A binder for this site on a BLUF domain-containing protein had to cover nonpolar side chains, spread over strands and helices, while accommodating the lysine and arginine beside them. Burying a nonpolar surface releases water favorably, but burying a charge is costly unless a partner replaces the water it loses.

The target sequence was: MRQLVYISSVRKPAEVDPAVILAQSRRNNARARVTGLLFFDGKRFLQALEGDDATVDATFARIQADGRHHALVVLSNRSIEQREFGEWAMAYQAPGEDGGDPLERIGRLTANADPAVRATFAGFAKVRRAA

The starting binder, a 65-residue helical miniprotein, was: SDEKREALEIAIKVISQFSPGLSPEEKEKLIRKVQKKFEHLDLEDAIKFLLKLIDKLLDEADRQQ

Here is the predicted structure of the unmutated complex.
Amino acid sequence: MRQLVYISSVRKPAEVDPAVILAQSRRNNARARVTGLLFFDGKRFLQALEGDDATVDATFARIQADGRHHALVVLSNRSIEQREFGEWAMAYQAPGEDGGDPLERIGRLTANADPAVRATFAGFAKVRRAA
Amino acid sequence: SDEKREALEIAIKVISQFSPGLSPEEKEKLIRKVQKKFEHLDLEDAIKFLLKLIDKLLDEADRQQ
Repeated sequence: MRQLVYISSVRKPAEVDPAVILAQSRRNNARARVTGLLFFDGKRFLQALEGDDATVDATFARIQADGRHHALVVLSNRSIEQREFGEWAMAYQAPGEDGGDPLERIGRLTANADPAVRATFAGFAKVRRAA
Repeated sequence: SDEKREALEIAIKVISQFSPGLSPEEKEKLIRKVQKKFEHLDLEDAIKFLLKLIDKLLDEADRQQ
């Protein structure tokens, strides 16, 4: 089982609809048996992907080729014995609004993840909130 | 720890890759500053520092696209 964590920027923030990202990613990841978490705040992506090695490689290759992503940084890419996320989920922070606390949602969704992964998601959500 | 060393390696990589406005001397100075900072951080604080650094550098890269 493989887990990959990366940060990227959306290339054209004004052209991105989070509902479209959610619908496409949920469908694709469920079909591919990918679990994880995507944090998106209108400008930055932070994602953990879990699945078979071949599945994670194929999913990540699609992400790297996706015209919506740029400036991609891999934070970790490791073997895991079992999934740390129950399903693939999205945490979206609307710019200029607090329609729900993404830190609380991130906390729940990462509760069973490795401490470094929990710190990464909570830390990045805090960094983005202060920006 | 191994995780803190890996975080530092990522920090050096992102400075090298995502700071086109800096001269080689300015990049080296920034790298030394980050290395010195990491000496005093535990893993969780090192991760937070890395994430803030990445966000800042990507923000600069975003302005140039």

All structures and binding effects described here were computed, and experiments would be needed to confirm them.

In the starting model, the binder's first helix laid I10, V14 and F18 against target strand residues A71, V73 and L75. Its third helix placed I47, L51 and I54 against target residues including A116, G123, F124 and I7, then presented D55, D59 and D62 to the target's K43, R44 and R128. Each mutant was made from the baseline, the best design up to that point, and compared with it.

The mutation L51K put a lysine in the binder's third helix, where leucine had rested against the target's T120, G123 and F124. Its predicted effect on binding was strongly unfavorable. No reliable bound arrangement emerged, so new contacts could not be assigned. A charged amine was probably hard to accommodate on this largely nonpolar patch.

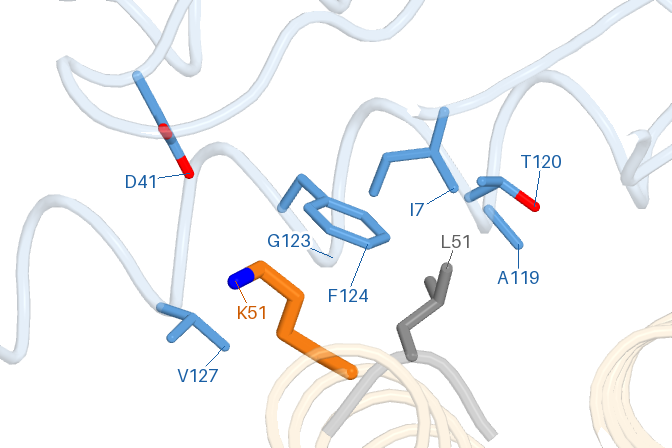
L51K near target T120, G123 and F124, with the old side chain in gray, the new one in orange and target residues in blue. Dashes in these pictures mark polar contacts in a single prediction; the description keeps to bonds found in a majority of the models.

L51N exchanged the same leucine, with the same contacts, for a neutral amide. The computed verdict was that it greatly destabilized binding. Again the complex could not be modelled with confidence, which suggested that polarity was costly here even without a charge. The starting design remained the baseline.

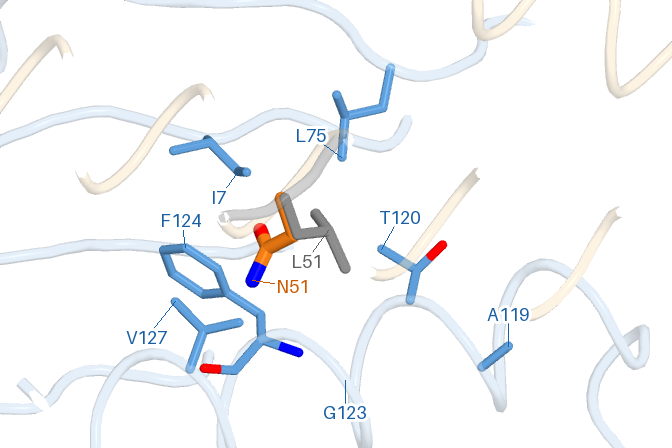
L51N laid onto the earlier design's pose, near target T120, G123 and F124.

D55E lengthened an acidic side chain in the third helix. The aspartate had formed salt bridges with the target's R44 and R128, made a backbone hydrogen bond to R44 and touched V127. The mutant's interaction was predicted to lose strength against the baseline. Of those contacts, glutamate kept only the bridge to R128, although binder E3 now met target A116. The extra methylene probably put the carboxylate out of position to serve both arginines.

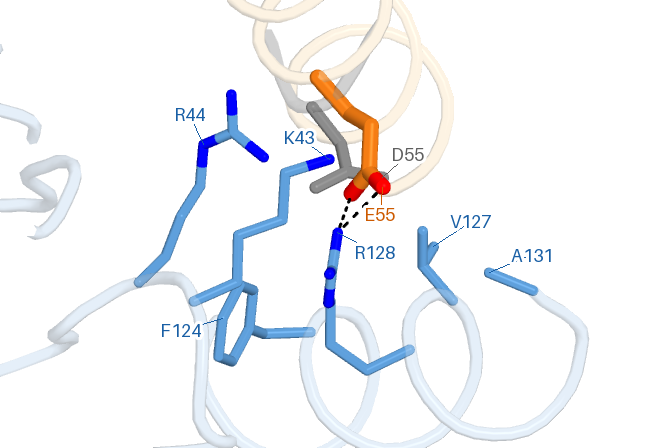
D55E with target R44, V127 and R128.

L58F introduced an aromatic ring one turn farther along, where leucine had touched only the target's R44. The effect on binding was predicted to be favorable. Phenylalanine retained R44 and also reached I7, S8, S9, A71, L72 and V73 on the target's strands. The broad ring apparently filled space that leucine had left open, and this mutant became the baseline.

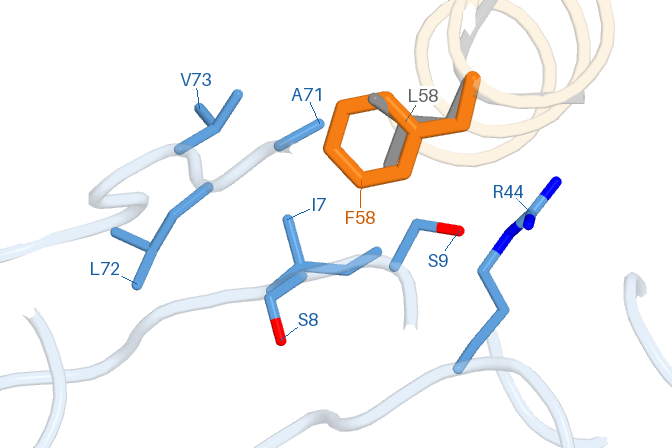
L58F with target I7, S8, S9, R44, A71, L72 and V73.

K48Y replaced a third-helix lysine that had only grazed the target's V127. The mutation was computed to stabilize binding. Tyrosine lay against both G123 and V127. Because glycine has no side chain, it leaves a flat stretch of helix, which the ring probably covered better than a flexible, charged lysine could. The baseline now carried both L58F and K48Y.

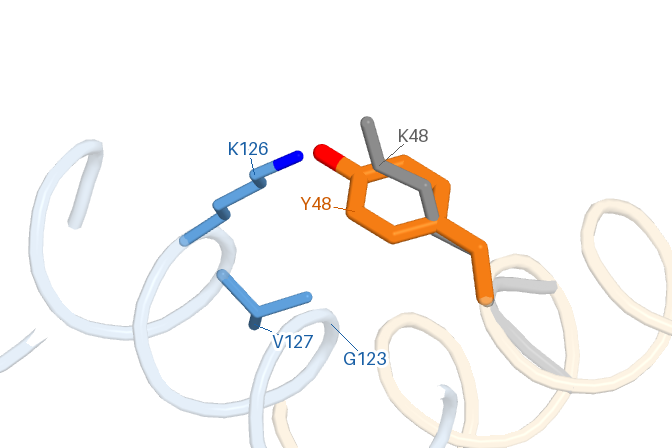
K48Y with target G123, K126 and V127.

D55S removed the carboxylate that bridged the target's R44 and R128, shortening a residue that in this baseline also touched F124 and V127. The interaction was predicted to be weaker than the baseline's. Serine preserved only the backbone hydrogen bond to R44, and among other shifts, binder D62 lost its own salt bridge to that arginine. Together with D55E, this suggested that the position needed both a negative charge and the right reach.

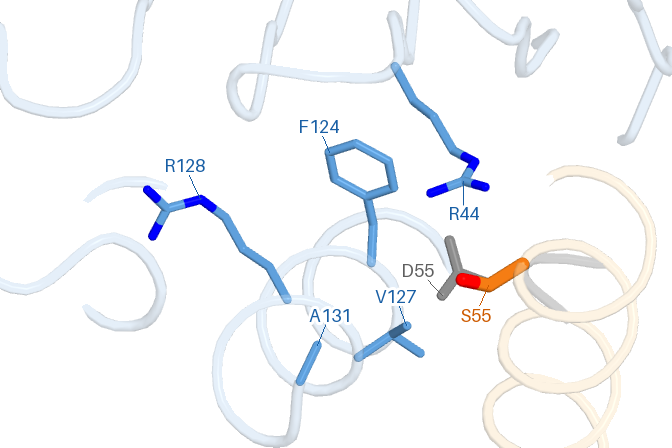
D55S with target R44, F124, V127 and R128.

E9R reversed a charge in the binder's first helix, at a glutamate with no persistent target contact. Its predicted effect on binding was essentially null. Arginine found no lasting partner either, presumably because the position faced solvent, and the baseline was kept.

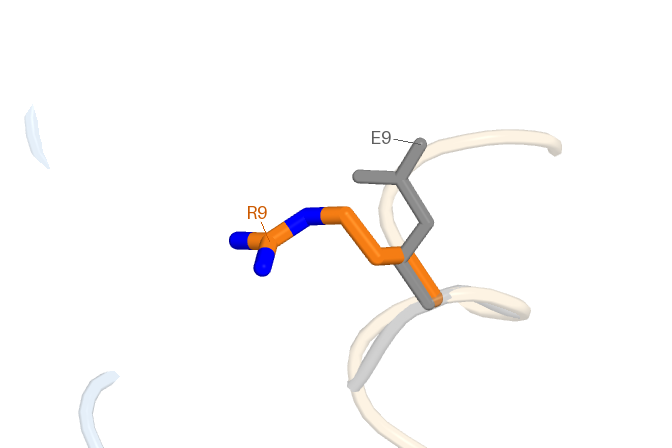
E9R, with no target residue close enough to be drawn.

E6R made the same reversal a turn earlier, where glutamate likewise had no regular partner on the target. The computed verdict was neutral. Arginine also stayed unengaged, and binder Q65 lost its packing against target R11 without evident cost.

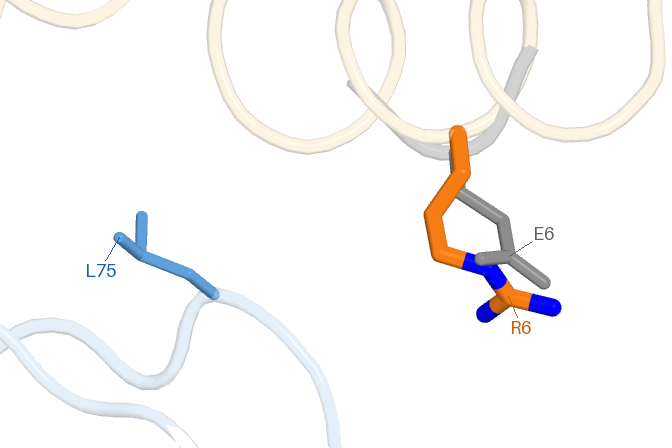
E6R with target L75.

L51Y put a large aromatic residue in place of the leucine lying on the target's T120, G123 and F124. The interaction was predicted to lose much of its strength. Tyrosine kept G123 and F124 and reached I7 and V127, but it left T120, and binder I47 came away from target A116. Despite some new contacts elsewhere, the bulky, hydroxyl-tipped ring probably disturbed the seating of the helix. With lysine and asparagine, it pointed to a site that preferred a compact hydrocarbon.

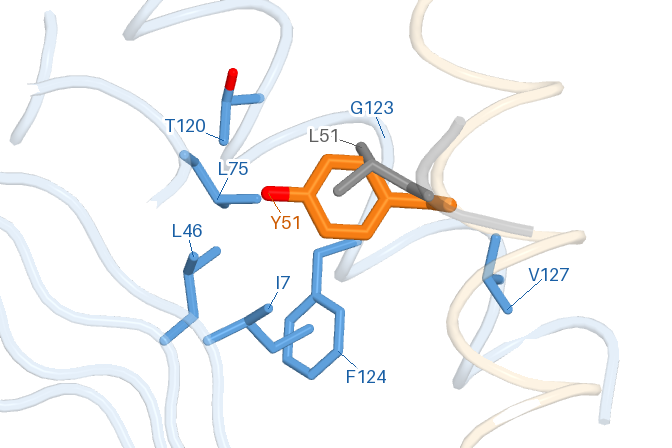
L51Y with target I7, T120, G123, F124 and V127.

A61Y enlarged an alanine near the end of the third helix that had scarcely reached the target's H70. The predicted effect on binding was negligible. Tyrosine settled against H70 and A71, while binder Q65 lost its packing and hydrogen bond with target R11. The gain and loss may have cancelled, and the mutation was not carried forward.

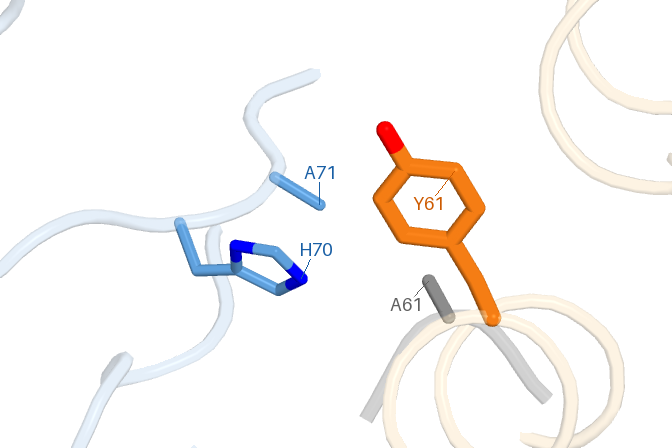
A61Y with target H70 and A71.

K52I substituted a branched hydrocarbon for a third-helix lysine that leaned on the target's V127. It was computed to be neutral for binding. Isoleucine made only glancing contact with V127, so its nonpolar surface probably went unused. New contacts from binder L43 to target A116 and from binder Y48 to target K126 brought no net benefit.

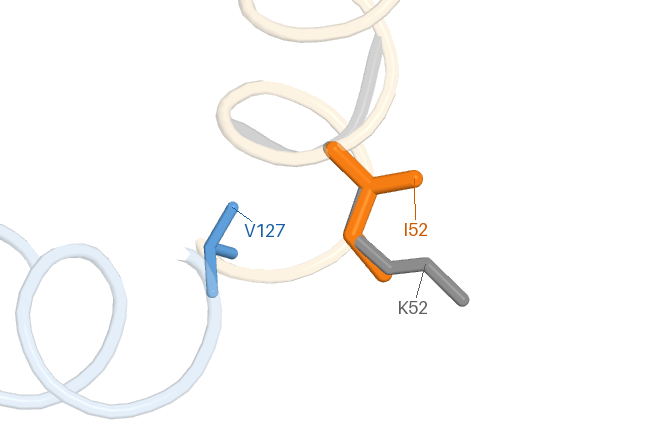
K52I with target V127.

K52F placed a ring at the same site, in place of the lysine against V127. The mutant was predicted to keep about the baseline's strength. Phenylalanine merely brushed V127, suggesting that there was no hollow here for it to fill.

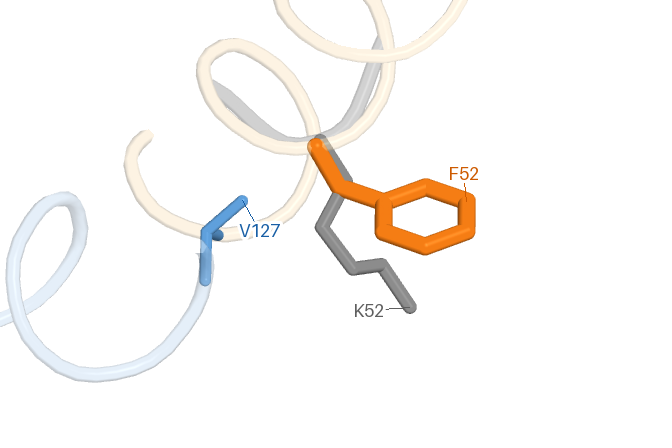
K52F with target V127.

I10F enlarged the first-helix isoleucine that sat against the target's L75. Its predicted effect on binding was strongly unfavorable. The ring touched V73 and V74 as well as L75, so the contacts alone did not explain the decline. One possibility was that phenylalanine crowded a space already suited to isoleucine.

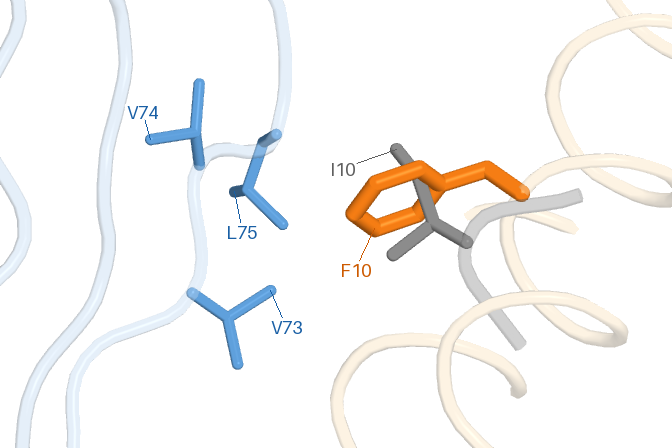
I10F with target V73, V74 and L75.

K52Q traded the lysine beside target V127 for an uncharged polar residue. The computed verdict was neutral for binding. Glutamine made little contact with V127, implying that neither the lysine's charge nor its packing had contributed much.

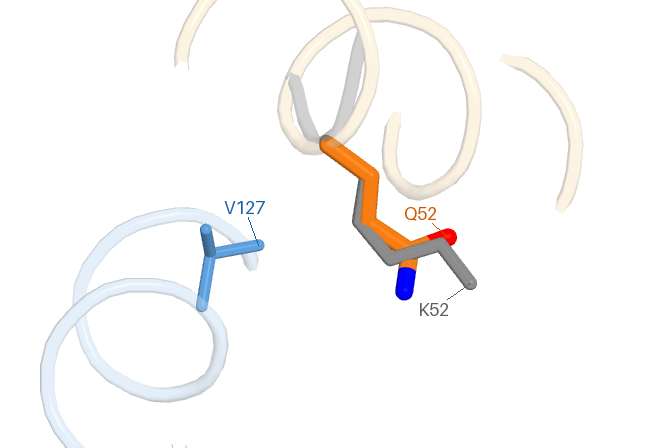
K52Q with target V127.

I54Y introduced a phenol ring in the third helix, where isoleucine had contacted the target's I7. The interaction was predicted to become far weaker than the baseline's. Tyrosine touched I7, S8 and V73, and formed hydrogen bonds to S9 and to the backbones of S9 and A71. However, binder F58 lost its hold on I7, S8 and R44. The two rings, one helical turn apart, probably competed for the same surface, and the new hydrogen bonds did not appear to compensate.

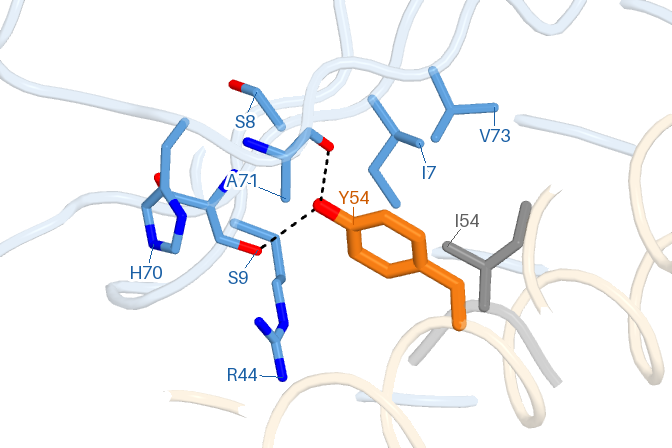
I54Y with target I7, S8, S9, R44, A71 and V73.

K52V shortened the lysine lying on target V127 to a small branched residue. Its predicted effect on binding was close to null. Valine hardly met V127, like the other replacements here, consistent with a tolerant position at the rim of the interface. Lysine stayed in the baseline.

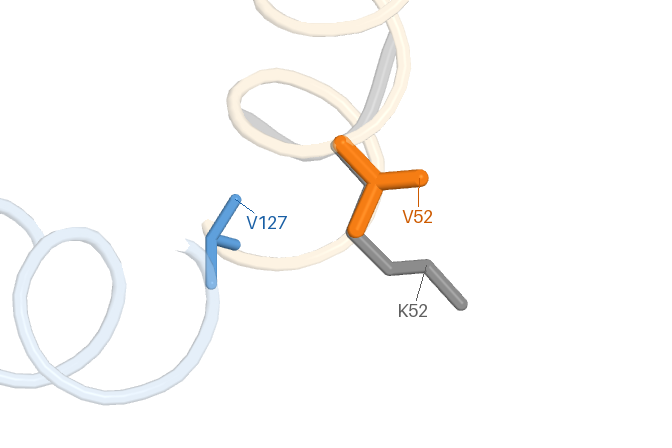
K52V with target V127.

Y48L replaced the tyrosine covering the target's G123 and V127 with an aliphatic residue. The mutation was computed to be neutral for binding. Leucine retained G123 but not V127, while binder L51 lost target F124 and binder L43 gained target A116. The earlier benefit at this position therefore seemed to come from covering G123 or removing lysine, with no strict need for a ring. Tyrosine was retained.

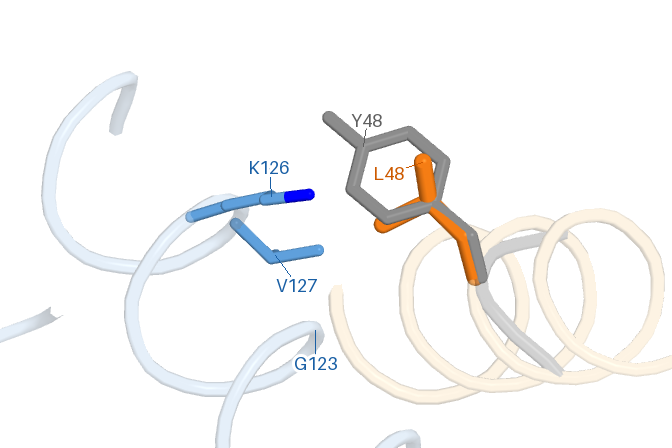
Y48L with target G123, K126 and V127.

L51N was then made in the baseline containing Y48 and F58, again replacing the leucine against target T120, G123 and F124. The interaction was predicted to lose strength, though less drastically than with the same mutation in the starting design. This time a bound model was obtained, in which asparagine touched G123 and hydrogen-bonded to the backbone of T120 but no longer reached F124. That bond probably could not repay the lost nonpolar burial, although the added aromatic residues may have helped hold the complex together.

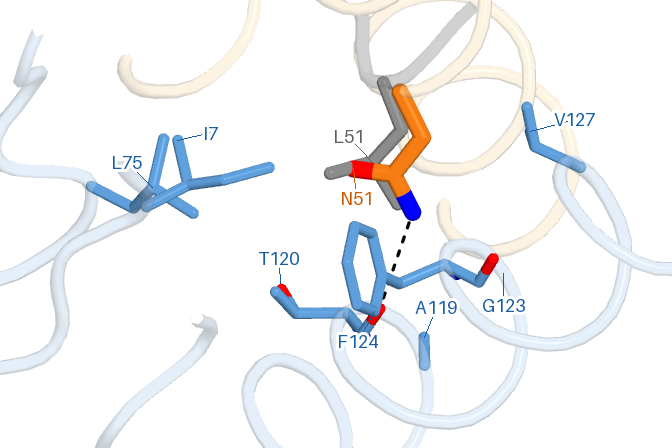
L51N with target T120, G123 and F124.

The best design overall carried just L58F and K48Y. It was predicted to bind far better than the starting design, and its interface was modelled with confidence.

Its sequence was: SDEKREALEIAIKVISQFSPGLSPEEKEKLIRKVQKKFEHLDLEDAIYFLLKLIDKLFDEADRQQ

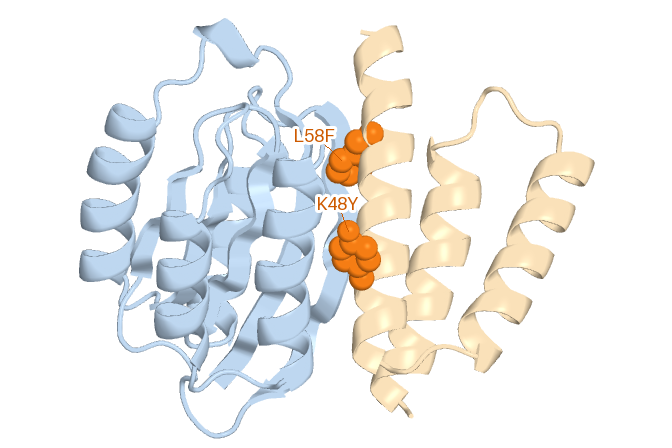
The whole final complex, with the target in pale blue, the binder in pale orange and the side chains that differ from the start as orange spheres.

Taken together, the predictions favored a nonpolar center with side chains sized to their spaces. Binder position 58 benefited from phenylalanine spread across the target's strands, and position 48 from tyrosine over G123, with leucine serving about equally well. Position 51 favored leucine against T120, G123 and F124 over the charged, polar and larger replacements tried. Isoleucine was preferred to an aromatic residue both at position 10, against L75, and at position 54, against I7. Binder V14, F18 and I47 completed this surface in the models but were never varied.

At the charged border, the predictions favored aspartate at binder position 55, where it could pair with both R44 and R128 of the target. The untested D59 and D62 supplied further salt bridges to the target's K43 and R44. Binder positions 6, 9, 52 and 61 tolerated the mutations tried but offered no predicted gain. The changes to avoid were polarity or extra bulk at 51, loss of the charge or reach of D55, and large rings at 10 or 54, even when those rings made new contacts.